Client: The target is an isochorismatase hydrolase family protein from Candidatus Gottesmanbacteria bacterium GW2011_GWA1_34_13. Its site sets oily, aromatic side chains beside acidic ones. How does a 72-residue minibinder accommodate both?

The target sequence: MSKNALLVIDVQKYYINEHTKNIPRKIEDFIKQNNFDFILFTKFVNHKNSNMYKVFNWSKMMSSLDTDICDNLIQFVQKDKVFQKDTYSVFKTEQFRDFLKNNNIGELTLCGLDADACILATAYDGFDLGYKIHVLDELTGCHVGEEFRKDVMWEKNLENMDWKL

The starting binder: MSLRDFPDPGAAFRAVIAAARHDPELAERYLRELPELISPFMHSGMQAYARRRGFDVRFLRGGRVTIRPRPR

The predicted pose of the binder on its target:
């Protein structure tokens, strides 16, 4: 019998603005009202050897404070359940894949930022690797704006996606 | 007016699309500024936004950005 996890993706200070300001609180409320076997966090942290840096000449998200997980969510963060990455998908992080296997986690519910980037990539990787994937559309955001999020979610058929095997 | 004067990258990109319609010289200036204001996480959303409004946007190596009208 496999276990389930809530995966809170990249809810970090850099991504918070007028378009995403409500996402941290919505996730906090959701965590308080629901039960999961695990609550996992991802954290994007850039560096000079990342593909984001090398390919696009993009040098943001290098350090605190930008990279900090939002303050209201720290109460749910456990040291061994935060997975750092310099990629779109956290599945590229071996520690994350090992954690899922070692804990018999077969089902992931995704929320966080950004719907059209890290969430999309993670959902595809999880599906490809045989995980049951749920995307909580209302708990996702896009820090460039809601019109941008809606356009992508519609084009990619990701609105309240429920991918099961 | 600089793209830096807009309150966020979404507002800035909307200004790029508006300029692409009516002011090619302004659009060219804006496209040179845009890389400093955006991240790779915004590319997909910006491309979808632009397509629905008649433009194809490309995000190229080195951070360069191009925009072209879509054929009718």
């Amino acid at each position: 019998m496999s276990k389930n996890a809530l995966l809170v993706i990249d809810v970090q200070k850099y991504y918070i603005n007028e378009h995403t300001k409500n996402i941290p609180r919505k996730i906090e409320d959701f965590i308080k009202q629901n039960n999961f076997d695990f609550i996992l966090f991802t954290k994007f942290v850039n560096h000079k050897n990342s593909n984001m840096y090398k390919v696009f000449n993009w040098s943001k998200m290098m350090s605190s404070l930008d990279t900090d997980i939002c303050d209201n969510l720290i109460q749910f963060v456990q040291k061994d359940k935060v997975f750092q990455k310099d990629t779109y998908s956290v599945f590229k992080t071996e520690q994350f894949r090992d954690f899922l296997k070692n804990n018999n986690i077969g089902e992931l519910t995704l929320c966080g930022l950004d719907a059209d980037a890290c969430i999309l990539a993670t959902a595809y990787d999880g599906f490809d690797l045989g995980y049951k994937i749920h995307v909580l559309d209302e708990l996702t955001g896009c820090h460039v704006g809601e019109e941008f999020r809606k356009d992508v979610m519609w084009e990619k058929n990701l609105e309240n996606m429920d991918w099961k095997l | 007016m600089s793209l830096r004067d807009f309150p966020d990258p979404g507002a800035a990109f909307r200004a790029v699309i508006a300029a692409a319609r009516h002011d090619p010289e302004l659009a060219e200036r804006y496209l040179r500024e845009l890389p400093e204001l955006i991240s790779p996480f915004m590319h997909s959303g910006m491309q979808a936004y632009a397509r629905r409004r008649g433009f194809d946007v490309r995000f190229l190596r080195g951070g360069r950005v191009t925009i072209r009208p879509r054929p009718r």

Consultant: Mostly through its third helix, where P40 and F41 meet the target's hydrophobic residues and R51, R52 and R53 pair with its acids. Every structure and binding effect here comes from calculation, not experiment. Each design is compared with the parent, the best so far.

Client: Is the P40F design predicted to bind more strongly or more weakly?

Consultant: More weakly. The binder's proline nestles against target M52, F56 and W58, and its backbone hydrogen-bonds to target Y88. With phenylalanine, no reliable pose emerges. A compact, rigid ring probably suits the start of this helix better.

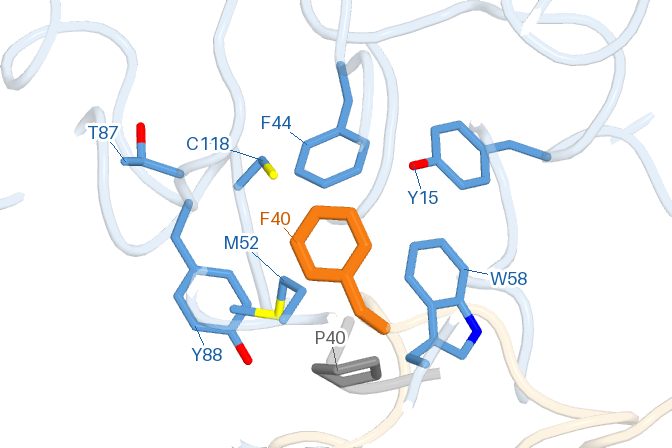
P40F near target M52, W58 and Y88, with the old side chain gray, the new one orange and target residues blue. Only one of the repeated predictions is pictured each time, with dashes for its possible hydrogen bonds; only those that persist from model to model count as bonds in the text.

Client: What does F41M do to predicted affinity?

Consultant: Leaves it about the same. The phenylalanine fills a pocket of target Y15, F44, M52, W58, Y88, A117 and C118. Methionine keeps only Y15, A117 and C118, but the binder shifts, and its L37 gains a backbone hydrogen bond to target Y14. Such trades may offset the losses. The parent stays.

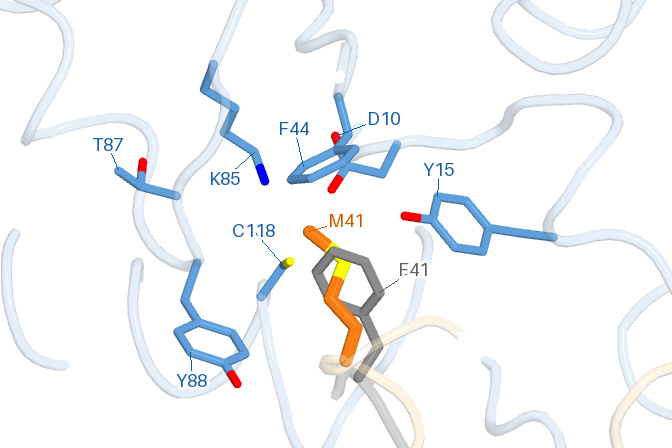
F41M among target Y15, F44, Y88 and C118.

Client: Does G63Y show enhanced affinity in the model?

Consultant: No, diminished. This glycine, in the binder's second strand, only grazes target V55 and F56, and the tyrosine design has no dependable placement. The strand may need glycine's small size or backbone freedom.

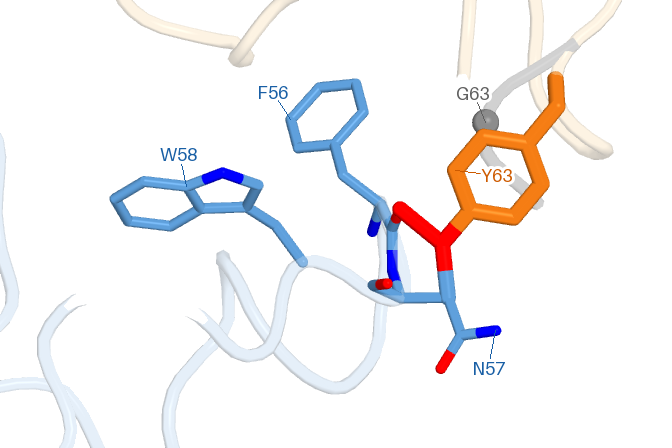
G63Y beside target F56, N57 and W58.

Client: Is E36N with S39K and R51Q expected to retain, exceed or fall short of the parent's binding?

Consultant: Fall short, with an uncertain pose. In the parent, E36 has no lasting contact, loop residue S39 rests on target W58, and R51 forms a salt bridge with target E155. Glutamine cannot supply that charge, but no edit can be blamed individually.

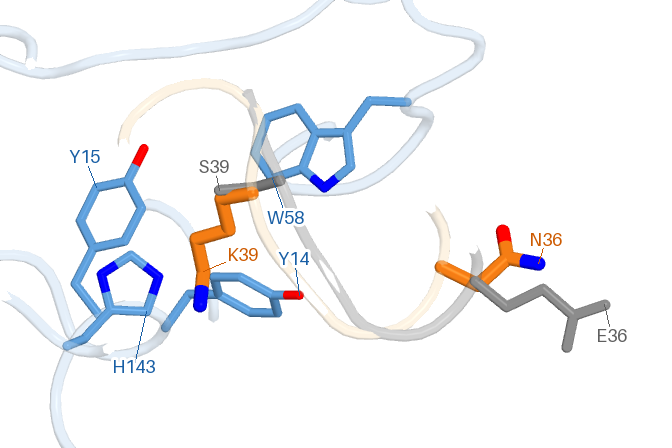
S39K and E36N, with target Y14, Y15, W58 and H143.

Client: Pick the word for S39D with F41M and R61Y: stronger or weaker predicted binding?

Consultant: Stronger, by far, and this becomes the parent. The binder's D39 keeps serine's contact with target W58 and adds hydrogen bonds to target Y14 and H143, both suitable donors for a carboxylate. M41 occupies the pocket, and loop residue Y61 lies against target V55, which arginine only brushed. Since F41M alone is neutral, I suspect the other edits or the combination.

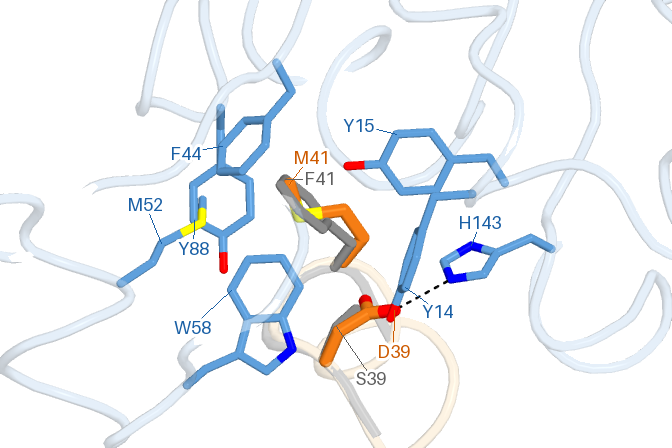
F41M and S39D, with target Y14, Y15, W58 and H143.

Client: How does R52W affect computed affinity?

Consultant: Reduces it sharply. The binder's arginine lies along target D151 and W154 and forms a salt bridge with D151. Tryptophan merely touches D151. Replacing a charge partner with a neutral ring is the likely cost.

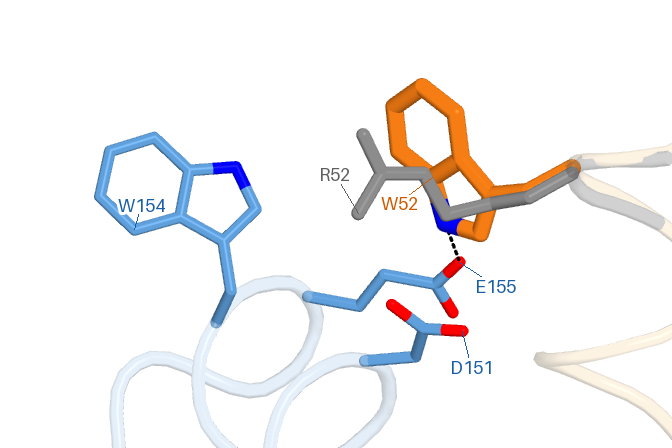
R52W near target D151, W154 and E155.

Client: Is affinity predicted to be enhanced by G45S?

Consultant: Yes, enhanced, so it is carried forward. Serine keeps the glycine's backbone hydrogen bond to target D116 and adds contact with target F148 and V152. It seems to fill a small gap beneath the third helix.

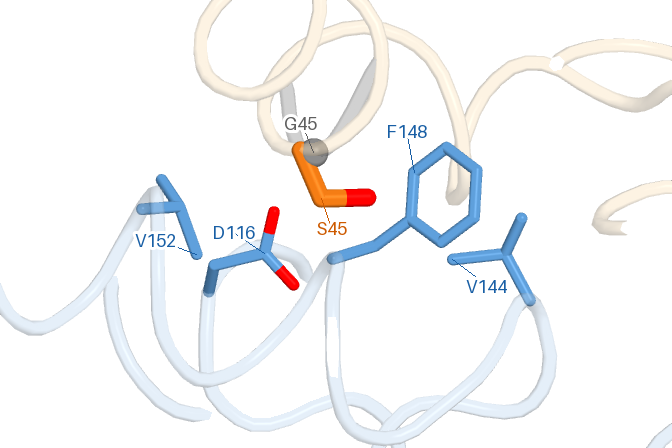
G45S among target D116, V144, F148 and V152.

Client: Does A48N retain, exceed or fall short of the parent's modelled binding?

Consultant: It falls short. The helical alanine fits against target D151, V152 and E155. Asparagine keeps V152 and hydrogen-bonds to E155, but loses D151, while the binder's S45 loses V152. Despite new polar contacts, the larger side chain may spoil a close fit.

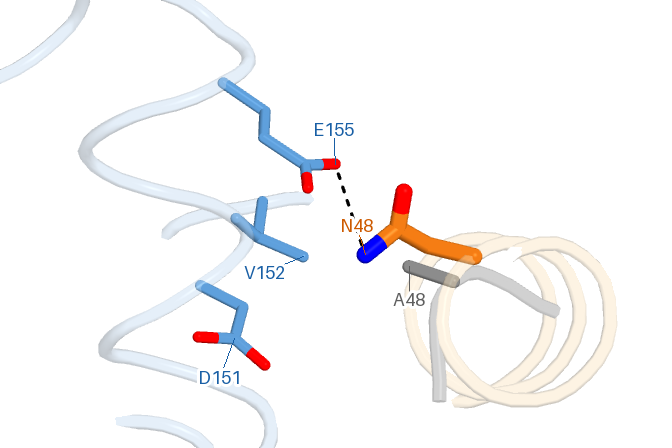
A48N beside target D151, V152 and E155.

Client: Should Y49M bind more strongly or more weakly?

Consultant: Much more weakly, by prediction. The binder's tyrosine spans target E147 and F148, whereas methionine reaches only F148. The binder's F13 and M46 also lose F148, so the ring may help organize the packing around it.

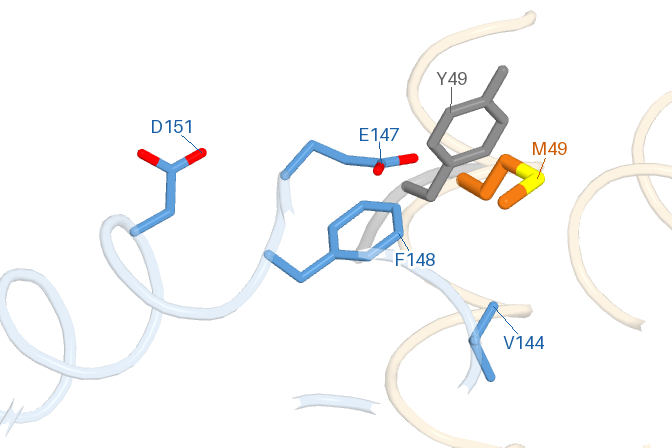
Y49M near target V144, E147, F148 and D151.

Client: What do H43Y, S44F and Y49F together do to predicted affinity?

Consultant: Reduce it greatly. In this helix, Y43 still meets target F56, and F49 still meets target E147 and F148. The binder's new F44 presses on target D116 and L120, where serine made only glancing contact. A greasy ring against an acid could be costly, as could losing the Y49 hydroxyl, but neither is isolated.

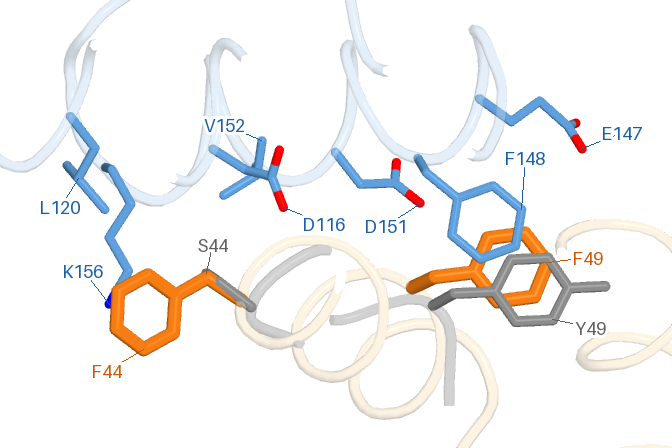
Y49F and S44F, with target D116, L120, E147 and F148.

Client: Does A48R with R52S and F59L show enhanced computed affinity?

Consultant: No, severely diminished, without a trustworthy pose. The edits put bulk where alanine meets target V152, remove a salt bridge to target D151, and alter a strand residue that skims target F56. The first two echo earlier losses, though their shares are unknown.

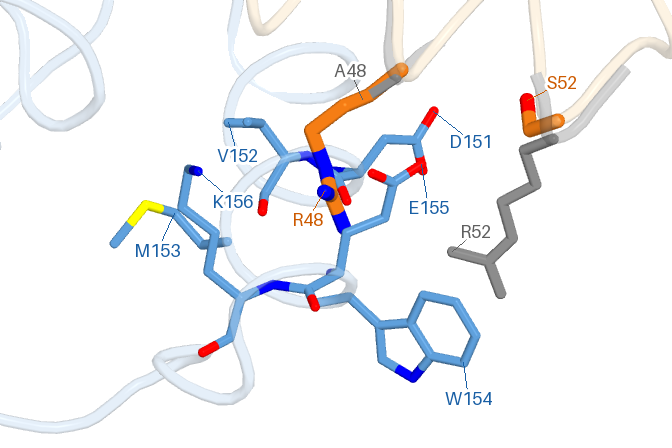
A48R and R52S laid onto the earlier design's pose, near target D151, V152 and E155.

Client: Is S44Y with Y49V and Y61D predicted to match, exceed or fall short of the parent?

Consultant: Fall far short, and its placement is unresolved. The binder loses the rings that cover target E147, F148 and V55, and gains one at position 44, near target D116. Any of these could contribute.

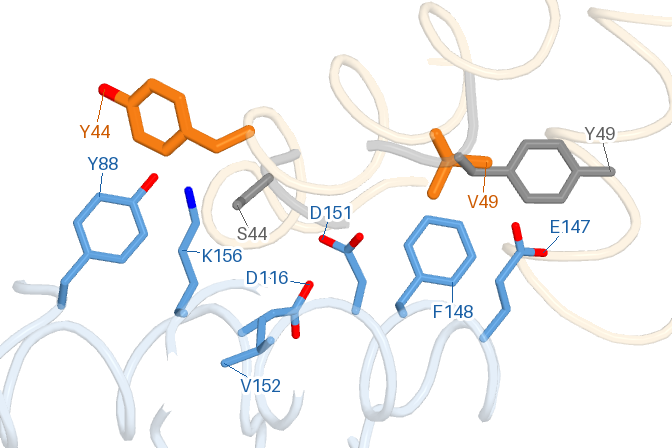
Y49V and S44Y, with target D116, E147, F148 and V152.

Client: Stronger or weaker predicted binding for D8Y with E36K and L60Q?

Consultant: Far weaker, with no settled pose. In the parent, D8 only brushes target H19, E36 target K60, and L60 target V55 and F56. Such faint contacts don't explain the drop.

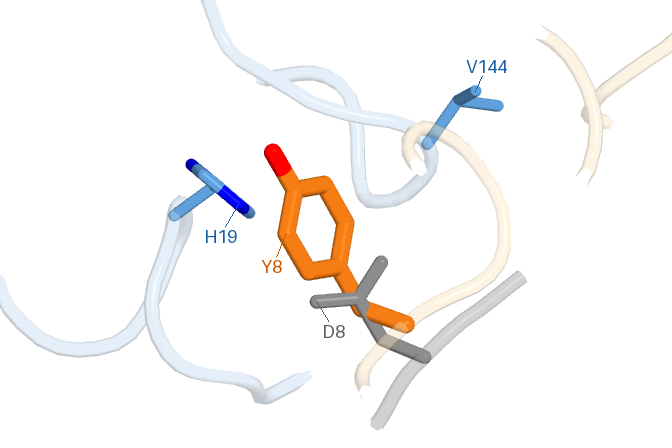
D8Y near target H19 and V144.

Client: What happens to modelled affinity with M41P, S44P and L60E?

Consultant: It drops steeply, and the pose becomes unreliable. The binder's M41 had filled the pocket around target Y15 and A117, while S44 and L60 were marginal contacts. Proline has less reach and no backbone NH, so it could both empty the pocket and distort the helix. The glutamate's role is unclear.

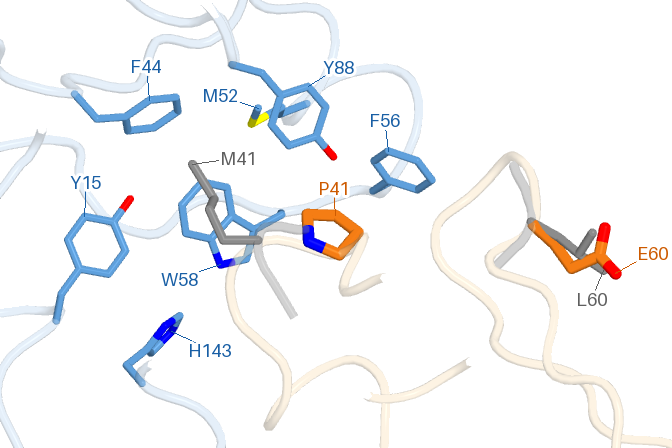
M41P and L60E laid onto the earlier design's pose, with target Y15, F44, M52 and F56.

Client: Is S45R expected to enhance affinity?

Consultant: No, to diminish it greatly. The binder's serine fits against target F148 and V152, with its backbone bonded to target D116. Arginine yields no credible pose. Even with an acid nearby, a gap that suits serine is probably too tight for it.

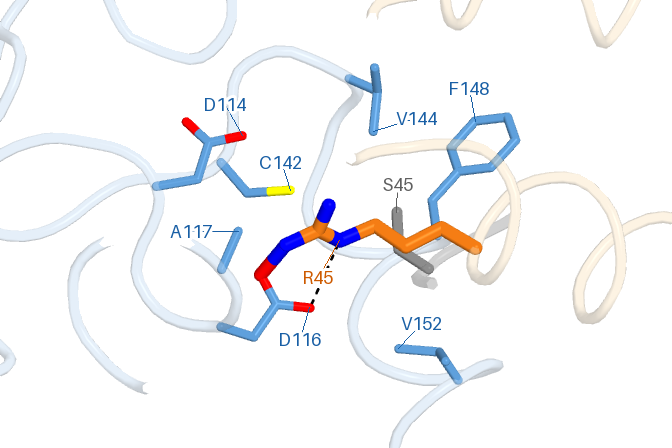
S45R among target D114, D116, F148 and V152.

Client: Does D39L retain, exceed or fall short of the parent's predicted binding?

Consultant: It falls far short, leaving the pose in doubt. Leucine is similar in shape to the binder's aspartate but cannot accept hydrogen bonds from target Y14 and H143. That suggests the polar chemistry matters here.

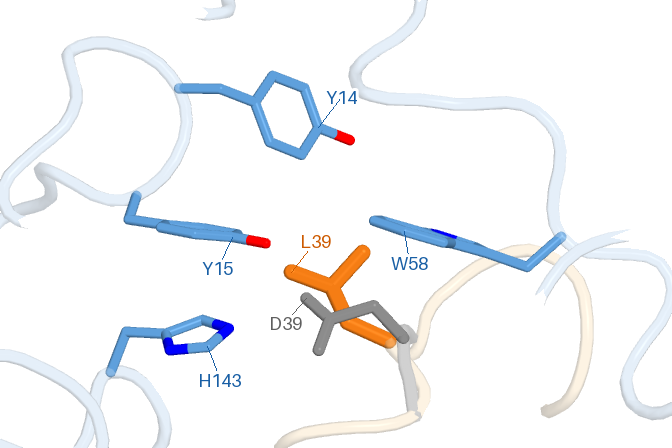
D39L beside target Y14, Y15, W58 and H143.

Client: Is R58D modelled as stronger or weaker?

Consultant: Stronger, and it becomes the parent. Neither side chain at this position in the binder's first strand touches the target consistently, so contacts don't explain the gain. An effect on the binder's own fold or charge balance is possible.

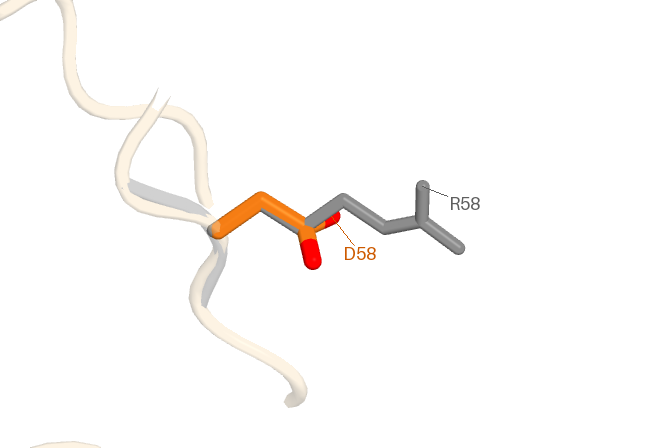
R58D, with no target residue close enough to be drawn.

Client: What do A48S, R52Q and Y61W do to expected affinity?

Consultant: Reduce it heavily. The binder's S48 adds a hydrogen bond to target E155, and W61 still covers target V55. Q52 touches target D151 and W154 and bonds to the D151 backbone, but the salt bridge is gone. That loss fits the R52W result, although it isn't isolated here.

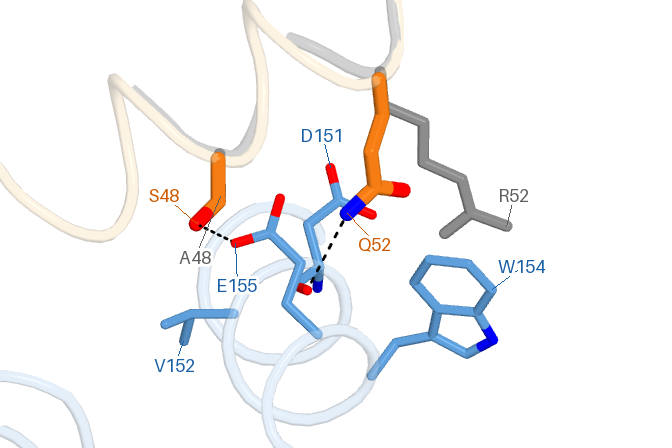
A48S and R52Q, with target D151, V152, W154 and E155.

Client: Does I38H with P40M and F59W show enhanced predicted affinity?

Consultant: No, much diminished, with no convincing placement. The binder's I38 and F59 only skim target W58 and F56 respectively, whereas P40 sits snugly between those rings. Losing proline is a plausible cause, given P40F, but the others may contribute.

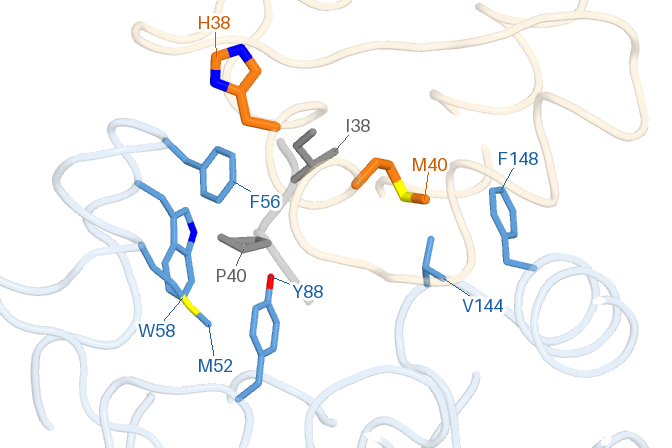
P40M and I38H laid onto the earlier design's pose, near target M52, F56, W58 and Y88.

Client: Which design is best overall?

Consultant: The one carrying S39D, F41M, G45S, R58D and R61Y. It is predicted to bind far better than the start, with a confidently modelled interface.

Its sequence: MSLRDFPDPGAAFRAVIAAARHDPELAERYLRELPELIDPMMHSSMQAYARRRGFDVDFLYGGRVTIRPRPR

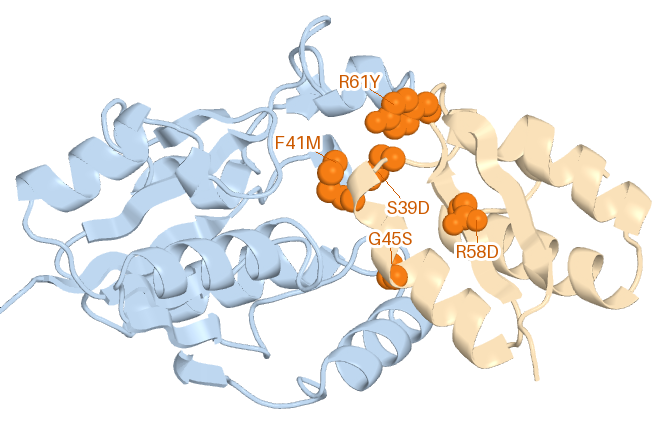
The whole final complex, target pale blue and binder pale orange, with side chains that differ from the start as orange spheres.

Client: What does this target want from a binder?

Consultant: The predictions favor a closely fitted helix with polar anchors at both ends. At one end, that means binder aspartate 39 for target Y14 and H143, proline 40 against target F56 and W58, and methionine or phenylalanine at 41 in the hydrophobic pocket. Along the helix, they favor small residues, serine 45 and alanine 48, against target V152, then tyrosine 49 over target E147 and F148. At the other end, arginine 52 pairs with target D151, flanked by salt bridges from arginines 51 and 53. Beyond the helix, the best design has tyrosine 61 on target V55 and aspartate 58 away from the interface.

They disfavor a hydrophobic residue at 39, bulk at 40, 45, 48 or 63, and losing the ring at 49 or the charge at 52. Rings at 44 and prolines within the helix also fare poorly, though only in combination with other edits.